The starting design was a 72-residue helical minibinder set against NrdH-redoxin from Micrococcales, which it met with its first, third and fourth helices and the loop joining the last two.

Target sequence: MWSGRRGRHTSWARAQELLGSGHAVVLWKPGCFYCERLMLQIGKDARVTWVNVWRDDAAQTRVRALNGGDELTPTVLIGEEALRNPSARELRNRLGSAEPGRAERPAQS

Starting binder sequence: QRLVDLSDEELWEYLMYHNFRILEEAFERFVEKNKNRPPLRIEDMPAVLSTMTKEEWKDFMKEAREVLKEQQ

This is the structural model for those sequences.
């Protein structure tokens, strides 16, 4: 019916809460060819969350801090790593390594 | 309907499909004015856009608008 952005899109503040659970957070921006390609290739993966750095000041500050002042996108945060312009294959591989089918604990901090 | 009235994102999209040479010229002008970037070829444009700040994007589109005016 409509062609919306694929996947889960949130604020930086909300996405930050997901990082400790094997989630990946993708910092992206409109007009970035690599971001659009990654979003199509990753699709609706429940462990991937997207934050538009041109619509979230904290995300913009974060992506610039991670990249020496540049707004390099896509920048993907997973665990304690930041991946710059990863392929979908690379991102899926990291998601599989970070959480290979194990259930999460019920109580979280 | 006039190209000058389009937003930067709308104009970029129009030029991508209907007059890519304007974007090529704008990219060359933008890179030349940004002396902190190495000499870059047009095939580097997606990579440059990947790192571009919102402010740099506005400067790039300003160059595109100048090139467009010169064709009038």
């Amino acid at each position: 019916m409509w062609s919306g952005r694929r996947g889960r899109h949130t604020s930086w503040a909300r996405a930050q809460e997901l990082l400790g659970s094997g989630h990946a957070v993708v910092l992206w921006k409109p007009g970035c060819f690599y971001c659009e390609r990654l979003m199509l290739q990753i699709g609706k993966d429940a462990r991937v969350t997207w934050v538009n750095v041109w619509r979230d000041d904290a995300a913009q500050t974060r992506v610039r801090a991670l990249n020496g002042g540049d707004e390099l996108t896509p920048t993907v945060l997973i665990g304690e790593e930041a991946l710059r312009n990863p392929s979908a294959r690379e991102l899926r591989n990291r998601l599989g390594s970070a959480e290979p089918g194990r259930a999460e604990r019920p109580a979280q901090s | 309907q006039r190209l000058v009235d389009l937003s930067d994102e709308e104009l970029w999209e129009y030029l991508m499909y209907h007059n890519f040479r304007i974007l090529e010229e704008a990219f060359e002008r933008f890179v030349e004015k940004n002396k902190n970037r190495p000499p870059l070829r047009i095939e580097d444009m997606p990579a440059v856009l990947s790192t571009m700040t919102k402010e740099e994007w506005k400067d790039f589109m300003k160059e595109a608008r100048e090139v467009l005016k010169e064709q009038q």

The binder's Trp12, Met16, Pro46 and Leu49 gathered around Phe33, on a target helix. Binder residues 50 to 53 ran along the target loops bearing Lys29 and Asp70 to Thr73, while Lys54 and Trp57 of the fourth helix rested on the target's Trp54. All structures and outcomes here came from prediction, not from measurements of binding.

## Mutant 1: position 50

The first mutant had aspartate in place of Ser50, a third-helix residue that lay against the target's Tyr34 and hydrogen-bonded with Lys29 and the Thr73 backbone. It scored below the starting design. No reliable pose emerged, perhaps because a carboxylate was poorly accommodated so near the target's backbone.

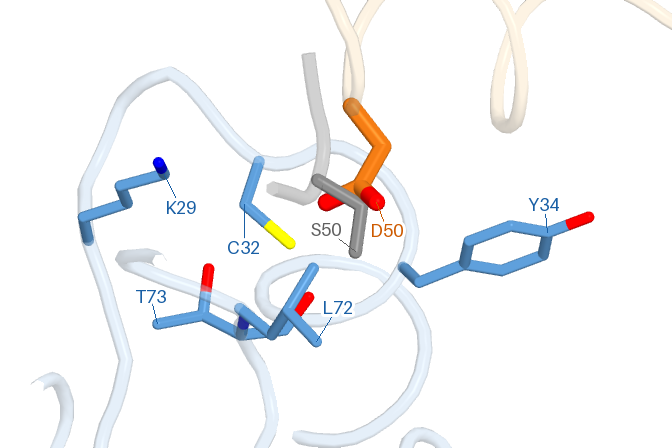
Aspartate (orange) in place of Ser50 (gray), with target Lys29, Tyr34 and Thr73 in blue. These views use one predicted model apiece and draw its polar contacts as dashes; some don't hold up in repeat predictions, and the text doesn't count them.

## Mutant 2: positions 46 and 54

Valine went in place of Pro46, which touched the target's Phe33 and Tyr34, and arginine in place of Lys54, which met its Trp54 and Glu71. The pair scored about level with the start and was not kept. Valine preserved both aromatic contacts. Arginine formed a salt bridge with target Asp57 and hydrogen bonds to Gln60 and the Trp54 backbone, without evident net benefit.

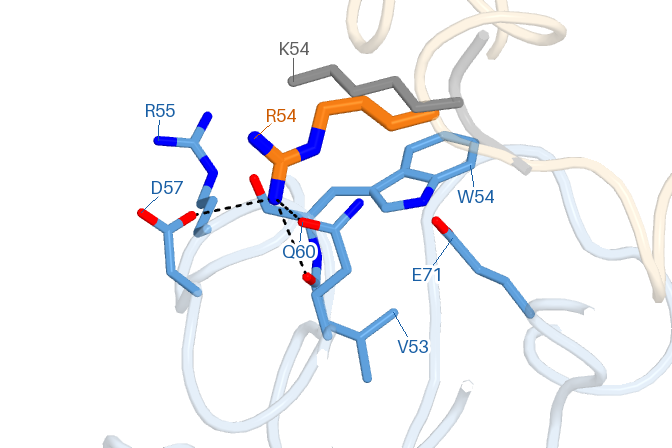
Arginine in place of Lys54, near target Trp54, Asp57 and Gln60.

## Mutant 3: position 54

Glycine in place of Lys54 removed the side chain that leaned on the target's Trp54. The score hardly moved, and lysine stayed. The backbone hydrogen bond to target Glu71 survived, and the side chain appeared to have contributed little.

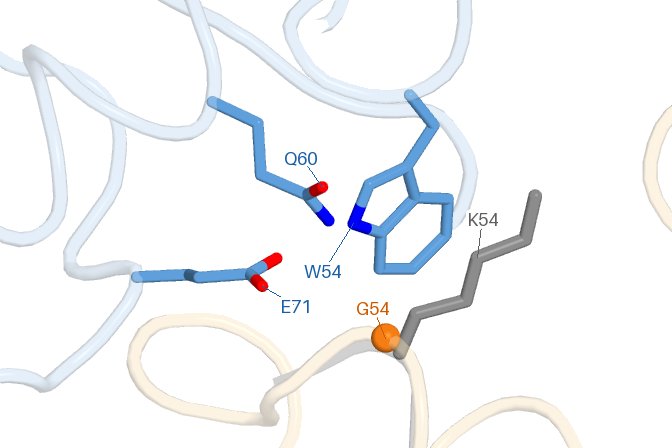
Glycine in place of Lys54, beside target Trp54 and Glu71.

## Mutant 4: positions 47, 49 and 54

This mutant carried aspartate in place of Ala47, glutamine in place of Leu49 and leucine in place of Lys54. On the target, Ala47 had grazed Tyr34, Leu49 had met Phe33 and Lys29, and Lys54 had met Trp54 and Glu71. It scored much like the start and was set aside. Hydrogen bonds appeared from Asp47 to target Tyr34 and from Trp12 to target Glu36, but Gln49 made only glancing contacts, so gains and losses may have cancelled.

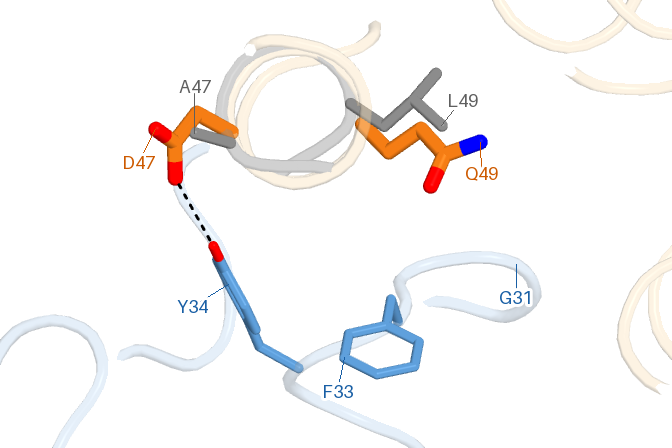
Glutamine in place of Leu49 and aspartate in place of Ala47, by target Gly31, Phe33 and Tyr34.

## Mutant 5: position 50

Lysine in place of Ser50 brought a positive charge to the site bordered by the target's Lys29, Tyr34 and Thr73. The mutant scored below the start and could not be placed with confidence. Since both charges had fared poorly, limited room or the cost of burying a charge seemed responsible.

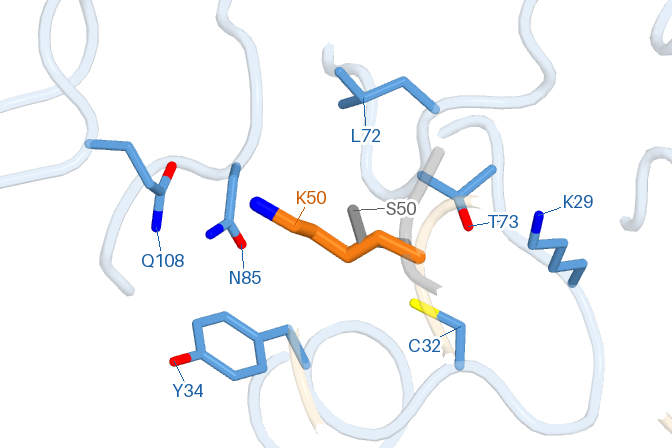
Lysine in place of Ser50, among target Lys29, Tyr34 and Thr73.

## Mutant 6: positions 49 and 52

Valine stood in place of Leu49, a neighbor of the target's Phe33, and phenylalanine in place of Met52; both old residues had bonded through their backbones to target Lys29. The score was essentially unchanged, and neither mutation was retained. Val49 touched target Gly31 and Phe33, but Phe52 found little to hold. The first helix gained contacts while Ser50 lost its bonds to target Thr73, possibly an even trade.

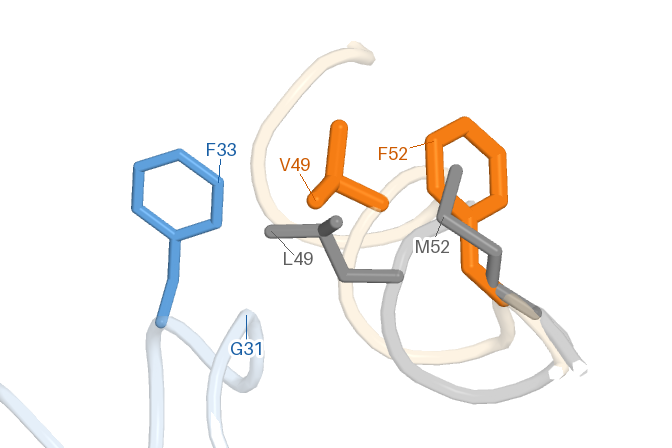
Valine in place of Leu49 and phenylalanine in place of Met52, with target Gly31 and Phe33 and the old binder overlaid on the new pose.

## Mutant 7: positions 13 and 57

Arginine was put in place of Glu13, which had no steady partner, and phenylalanine in place of Trp57, which lay on the target's Trp54. Together they scored above the start, giving a new best design so far. Arg13 formed a salt bridge with target Glu36, which the binder's Met16 and Tyr17 now also engaged, and Phe57 reached target Gly31 as well as Trp54. Three hydrogen bonds were lost elsewhere. Matching the charge of Glu36 plausibly helped, though neither mutation was tested alone.

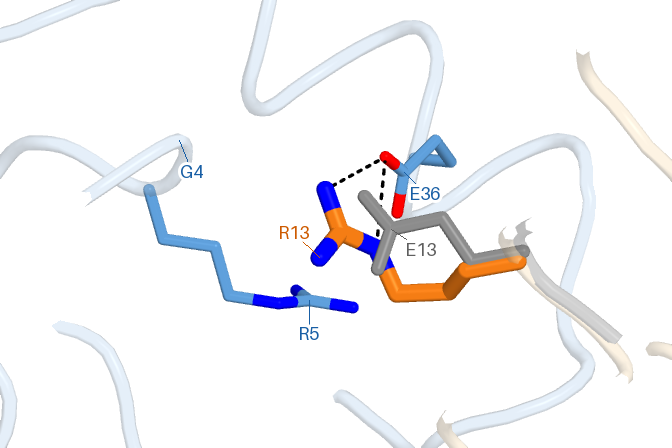
Arginine in place of Glu13, near target Arg5 and Glu36, with the old binder overlaid on the new pose.

## Mutant 8: position 51

Arginine in place of Thr51 altered a third-helix residue that touched the target's Leu72. This mutant scored above the best design so far and succeeded it. Arg51 kept that contact and added a salt bridge to target Asp70. Its long hydrocarbon stem and charged tip probably suited the adjacent nonpolar and acidic residues.

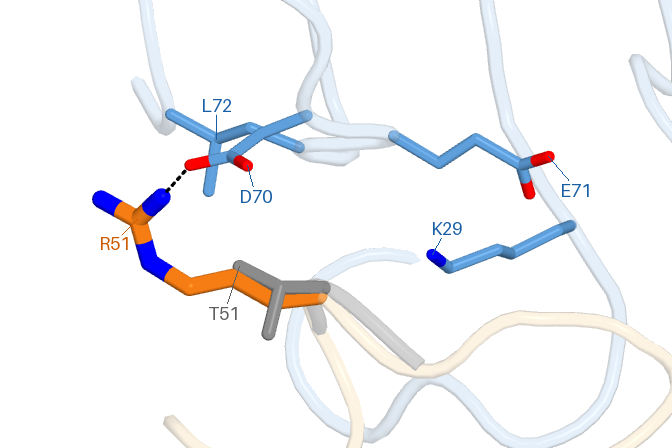
Arginine in place of Thr51, alongside target Asp70 and Leu72.

## Mutant 9: positions 17 and 20

Lysine went in place of Tyr17, which hydrogen-bonded to the target's Glu36, and arginine in place of Phe20, which rested on its Phe33. The score fell far below the best design so far. Neither new residue found a stable partner, and the binder's Met16 left target Glu36 while Leu23 and Met45 left Phe33. Exchanging rings for flexible charged chains apparently loosened the surrounding packing.

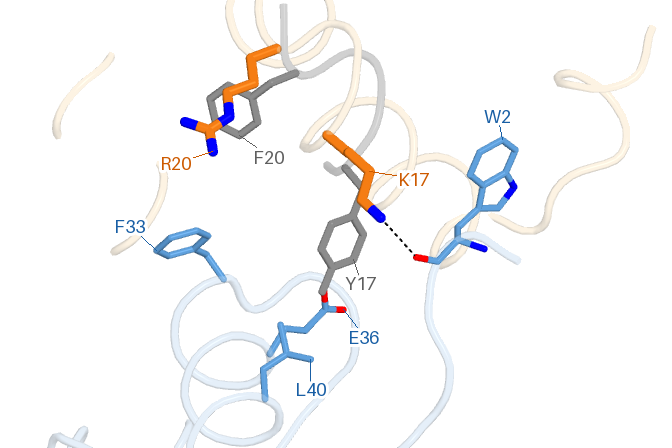
Lysine in place of Tyr17 and arginine in place of Phe20, with target Phe33, Glu36 and Leu40.

## Mutant 10: position 46

Leucine in place of Pro46 enlarged a side chain facing the target's Phe33 and Tyr34. It scored far below the best design so far, with no dependable pose. Valine had been tolerated in mutant 2, so the longer leucine may have exceeded the available space.

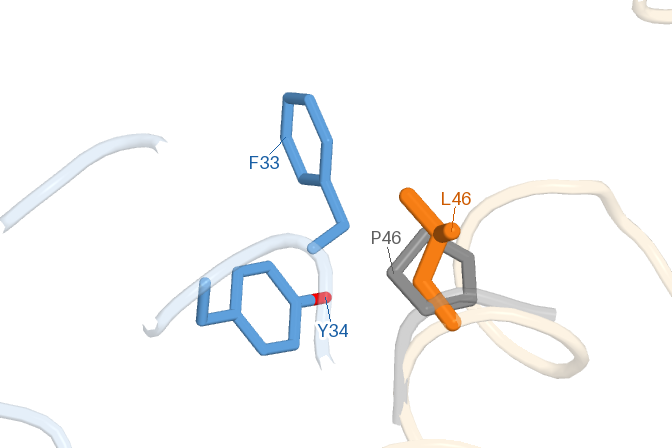
Leucine in place of Pro46, facing target Phe33 and Tyr34.

## Mutant 11: position 20

Isoleucine in place of Phe20 removed a second-helix ring that contacted the target's Phe33. The mutation scored above the best design so far and was carried forward. Ile20 only brushed Phe33, and the contacts did not explain the gain.

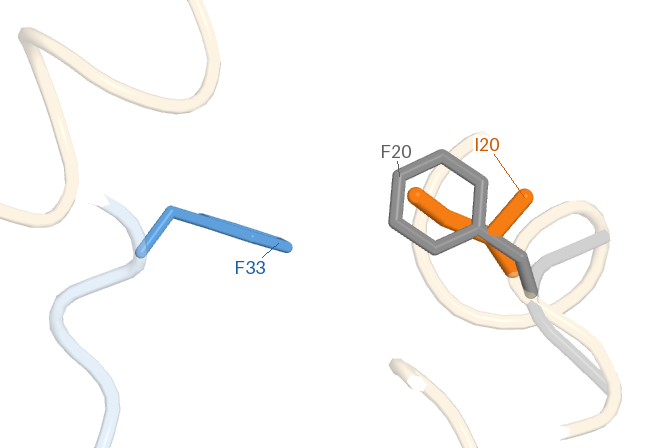
Isoleucine in place of Phe20, near target Phe33.

## Mutant 12: position 46

Leucine in place of Pro46, still against the target's Phe33 and Tyr34, was next tried with Ile20 present. The result lay far below the best design so far. Again no pose was trustworthy, suggesting that the smaller residue at position 20 had not made room for leucine.

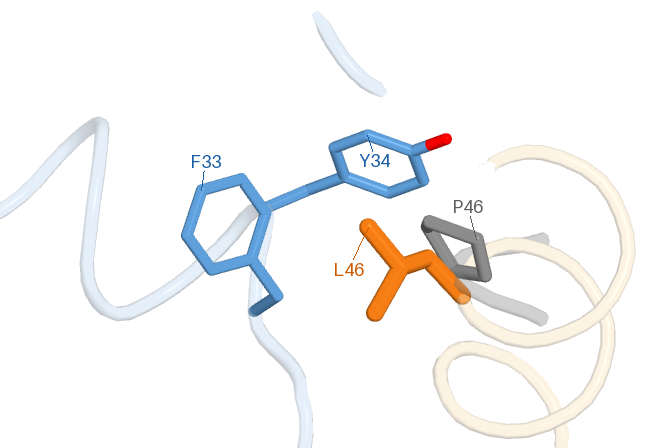
Leucine in place of Pro46, beside target Phe33 and Tyr34.

## Mutant 13: positions 17, 23 and 46

Three mutations came together: arginine in place of Tyr17, which met the target's Glu36 and Leu40; phenylalanine in place of Leu23, which skimmed its Phe33; and aspartate in place of Pro46, on its Phe33 and Tyr34. They scored far below the best design so far. Phe23 settled against Phe33, but Arg17 merely grazed target residues 2 to 4, and Asp46 held a charge against both rings. Either that charge or the loss of tyrosine could have been costly.

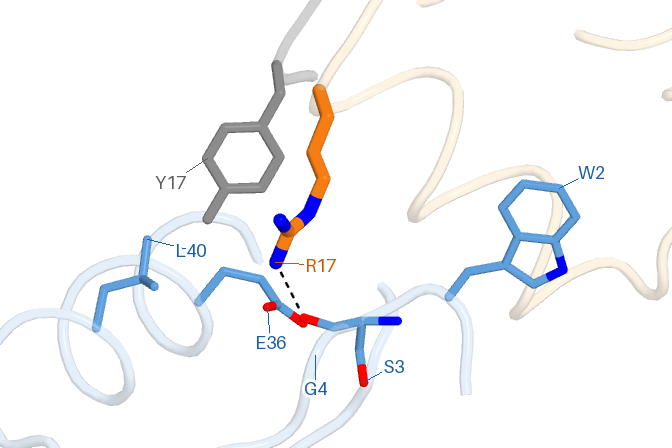
Arginine in place of Tyr17, with target Trp2, Glu36 and Leu40.

## Mutant 14: positions 12 and 46

Phenylalanine in place of Trp12, which covered the target's Gly31 to Phe33 and Glu36, accompanied leucine in place of Pro46, beside its Phe33 and Tyr34. The mutant scored far below the best design so far and lacked a credible pose. Leucine alone had done the same, so little could be inferred about Phe12.

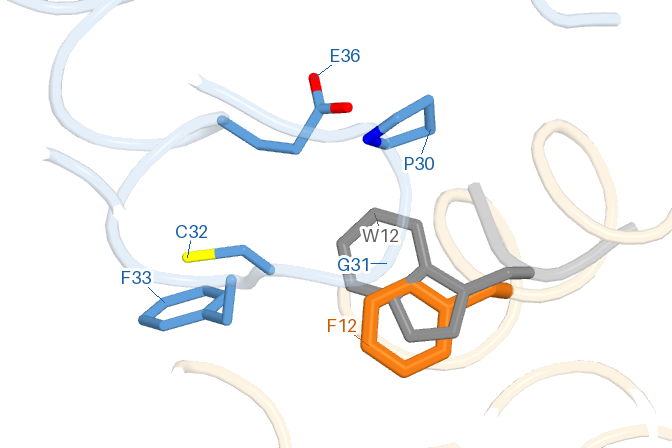
Phenylalanine in place of Trp12, by target Gly31, Cys32, Phe33 and Glu36.

## Mutant 15: positions 9, 46 and 50

Aspartate went in place of Glu9, which touched the target's Pro30, with serine in place of Pro46 and asparagine in place of Ser50, both neighbors of its Tyr34. This combination scored far below the best design so far. Ser46 and Asn50 kept their predecessors' contacts, while Asp9 paired with target Arg5 but approached the like-charged Glu36. Repulsion, or added polarity beside the rings, may have mattered, but the contacts singled out no cause.

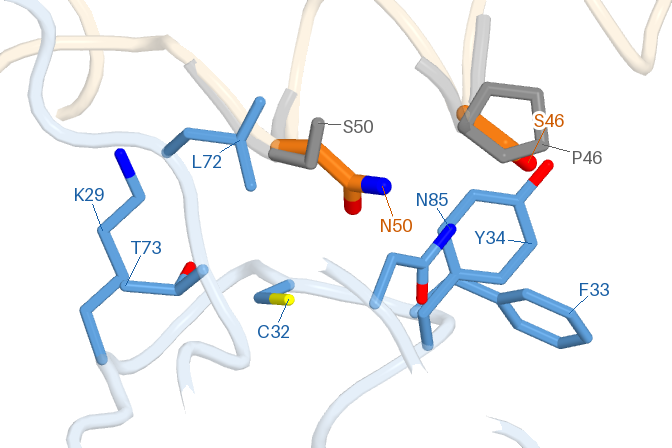
Asparagine in place of Ser50 and serine in place of Pro46, among target Lys29, Phe33, Tyr34 and Thr73.

## Mutant 16: positions 12, 49 and 52

This mutant had phenylalanine in place of Trp12, methionine in place of Leu49 and alanine in place of Met52. The first two old residues flanked the target's Phe33, and the third bonded through its backbone to Lys29. It scored above the best design so far, and all three mutations were kept. Phe12 preserved tryptophan's contacts, Met49 reached target Gly31 as well as Phe33, and Ala52 retained the backbone bond. The binder's Phe57 also gained target Pro30. A closer fit around this target loop seemed likely, although no single mutation could be credited.

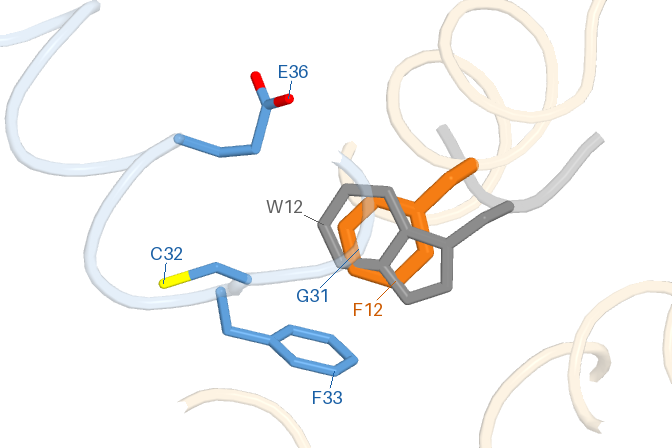
Phenylalanine in place of Trp12, with target Gly31, Cys32, Phe33 and Glu36.

## Mutant 17: positions 9, 12 and 51

Arginine stood in place of Glu9, tyrosine in place of Phe12 and glutamine in place of Arg51. Glu9 and Arg51 had formed salt bridges with the target's Arg5 and Asp70, and Phe12 had covered its Gly31 to Phe33 and Glu36. The score dropped far below the best design so far. Although Arg9 paired with target Glu36, both earlier bridges vanished, Tyr12 kept only Gly31, and the binder's Leu23 and Met45 left Phe33. These losses probably outweighed the new pairing.

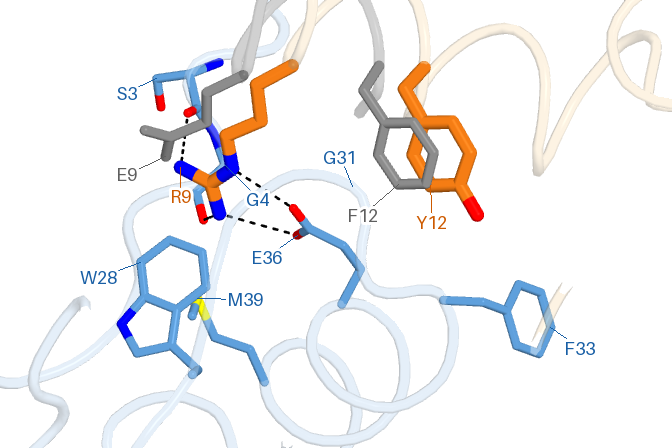
Arginine in place of Glu9 and tyrosine in place of Phe12, near target Gly4, Trp28, Gly31, Phe33 and Glu36.

## Mutant 18: position 45

Leucine in place of Met45 exchanged one nonpolar residue for another against the target's Phe33. It scored far below the best design so far. Leu45 still touched Phe33, and nearby changes were modest: the binder's Ile20 gained that ring and Phe12 lost target Glu36. Branched leucine may have fitted less well than flexible methionine, but the contacts hardly explained so large a fall.

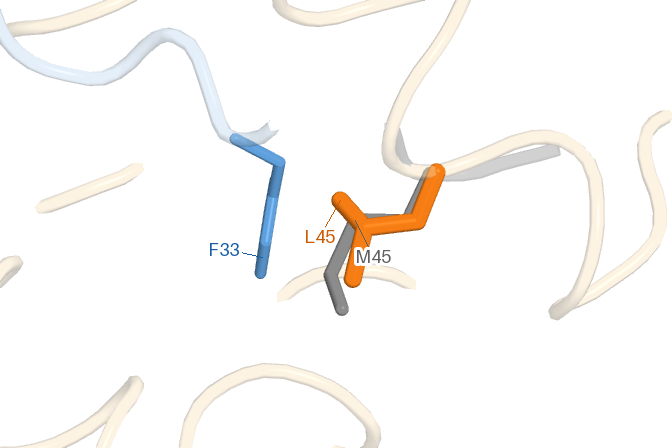
Leucine in place of Met45, against target Phe33.

## What the predictions favored

Mutant 16 was the best design overall, scoring far above the start with a confidently predicted interface. It carried the new residues Phe12, Arg13, Ile20, Met49, Arg51, Ala52 and Phe57.

Final binder sequence: QRLVDLSDEELFRYLMYHNIRILEEAFERFVEKNKNRPPLRIEDMPAVMSRATKEEFKDFMKEAREVLKEQQ

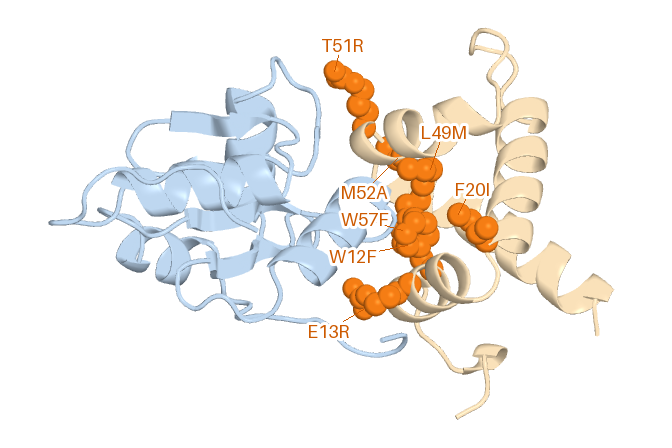
The final complex, with the target pale blue, the binder pale orange and side chains that differ from the start as orange spheres.

The predictions favored a closely fitted nonpolar surround for the target's Phe33, built from the binder's Phe12, Met16, Leu23, Met45, Pro46 and Met49, with Phe57 spanning target Pro30, Gly31 and Trp54. Beside it, a small, uncharged Ser50 lay against the target's loops. At the edges, the favored designs set Arg13 and Tyr17 against target Glu36, and Arg51 against target Asp70. Binder position 54 tolerated very different side chains, and alanine sufficed at 52, where the backbone made the contact.

The predictions disfavored either charge at binder position 50 and leucine at 45 or 46. With less certainty, because the mutations came in groups, they also argued against polar residues at 46 and positive charges at 17 and 20. Around the target's Phe33, a side chain appeared to need the appropriate shape as well as nonpolar character.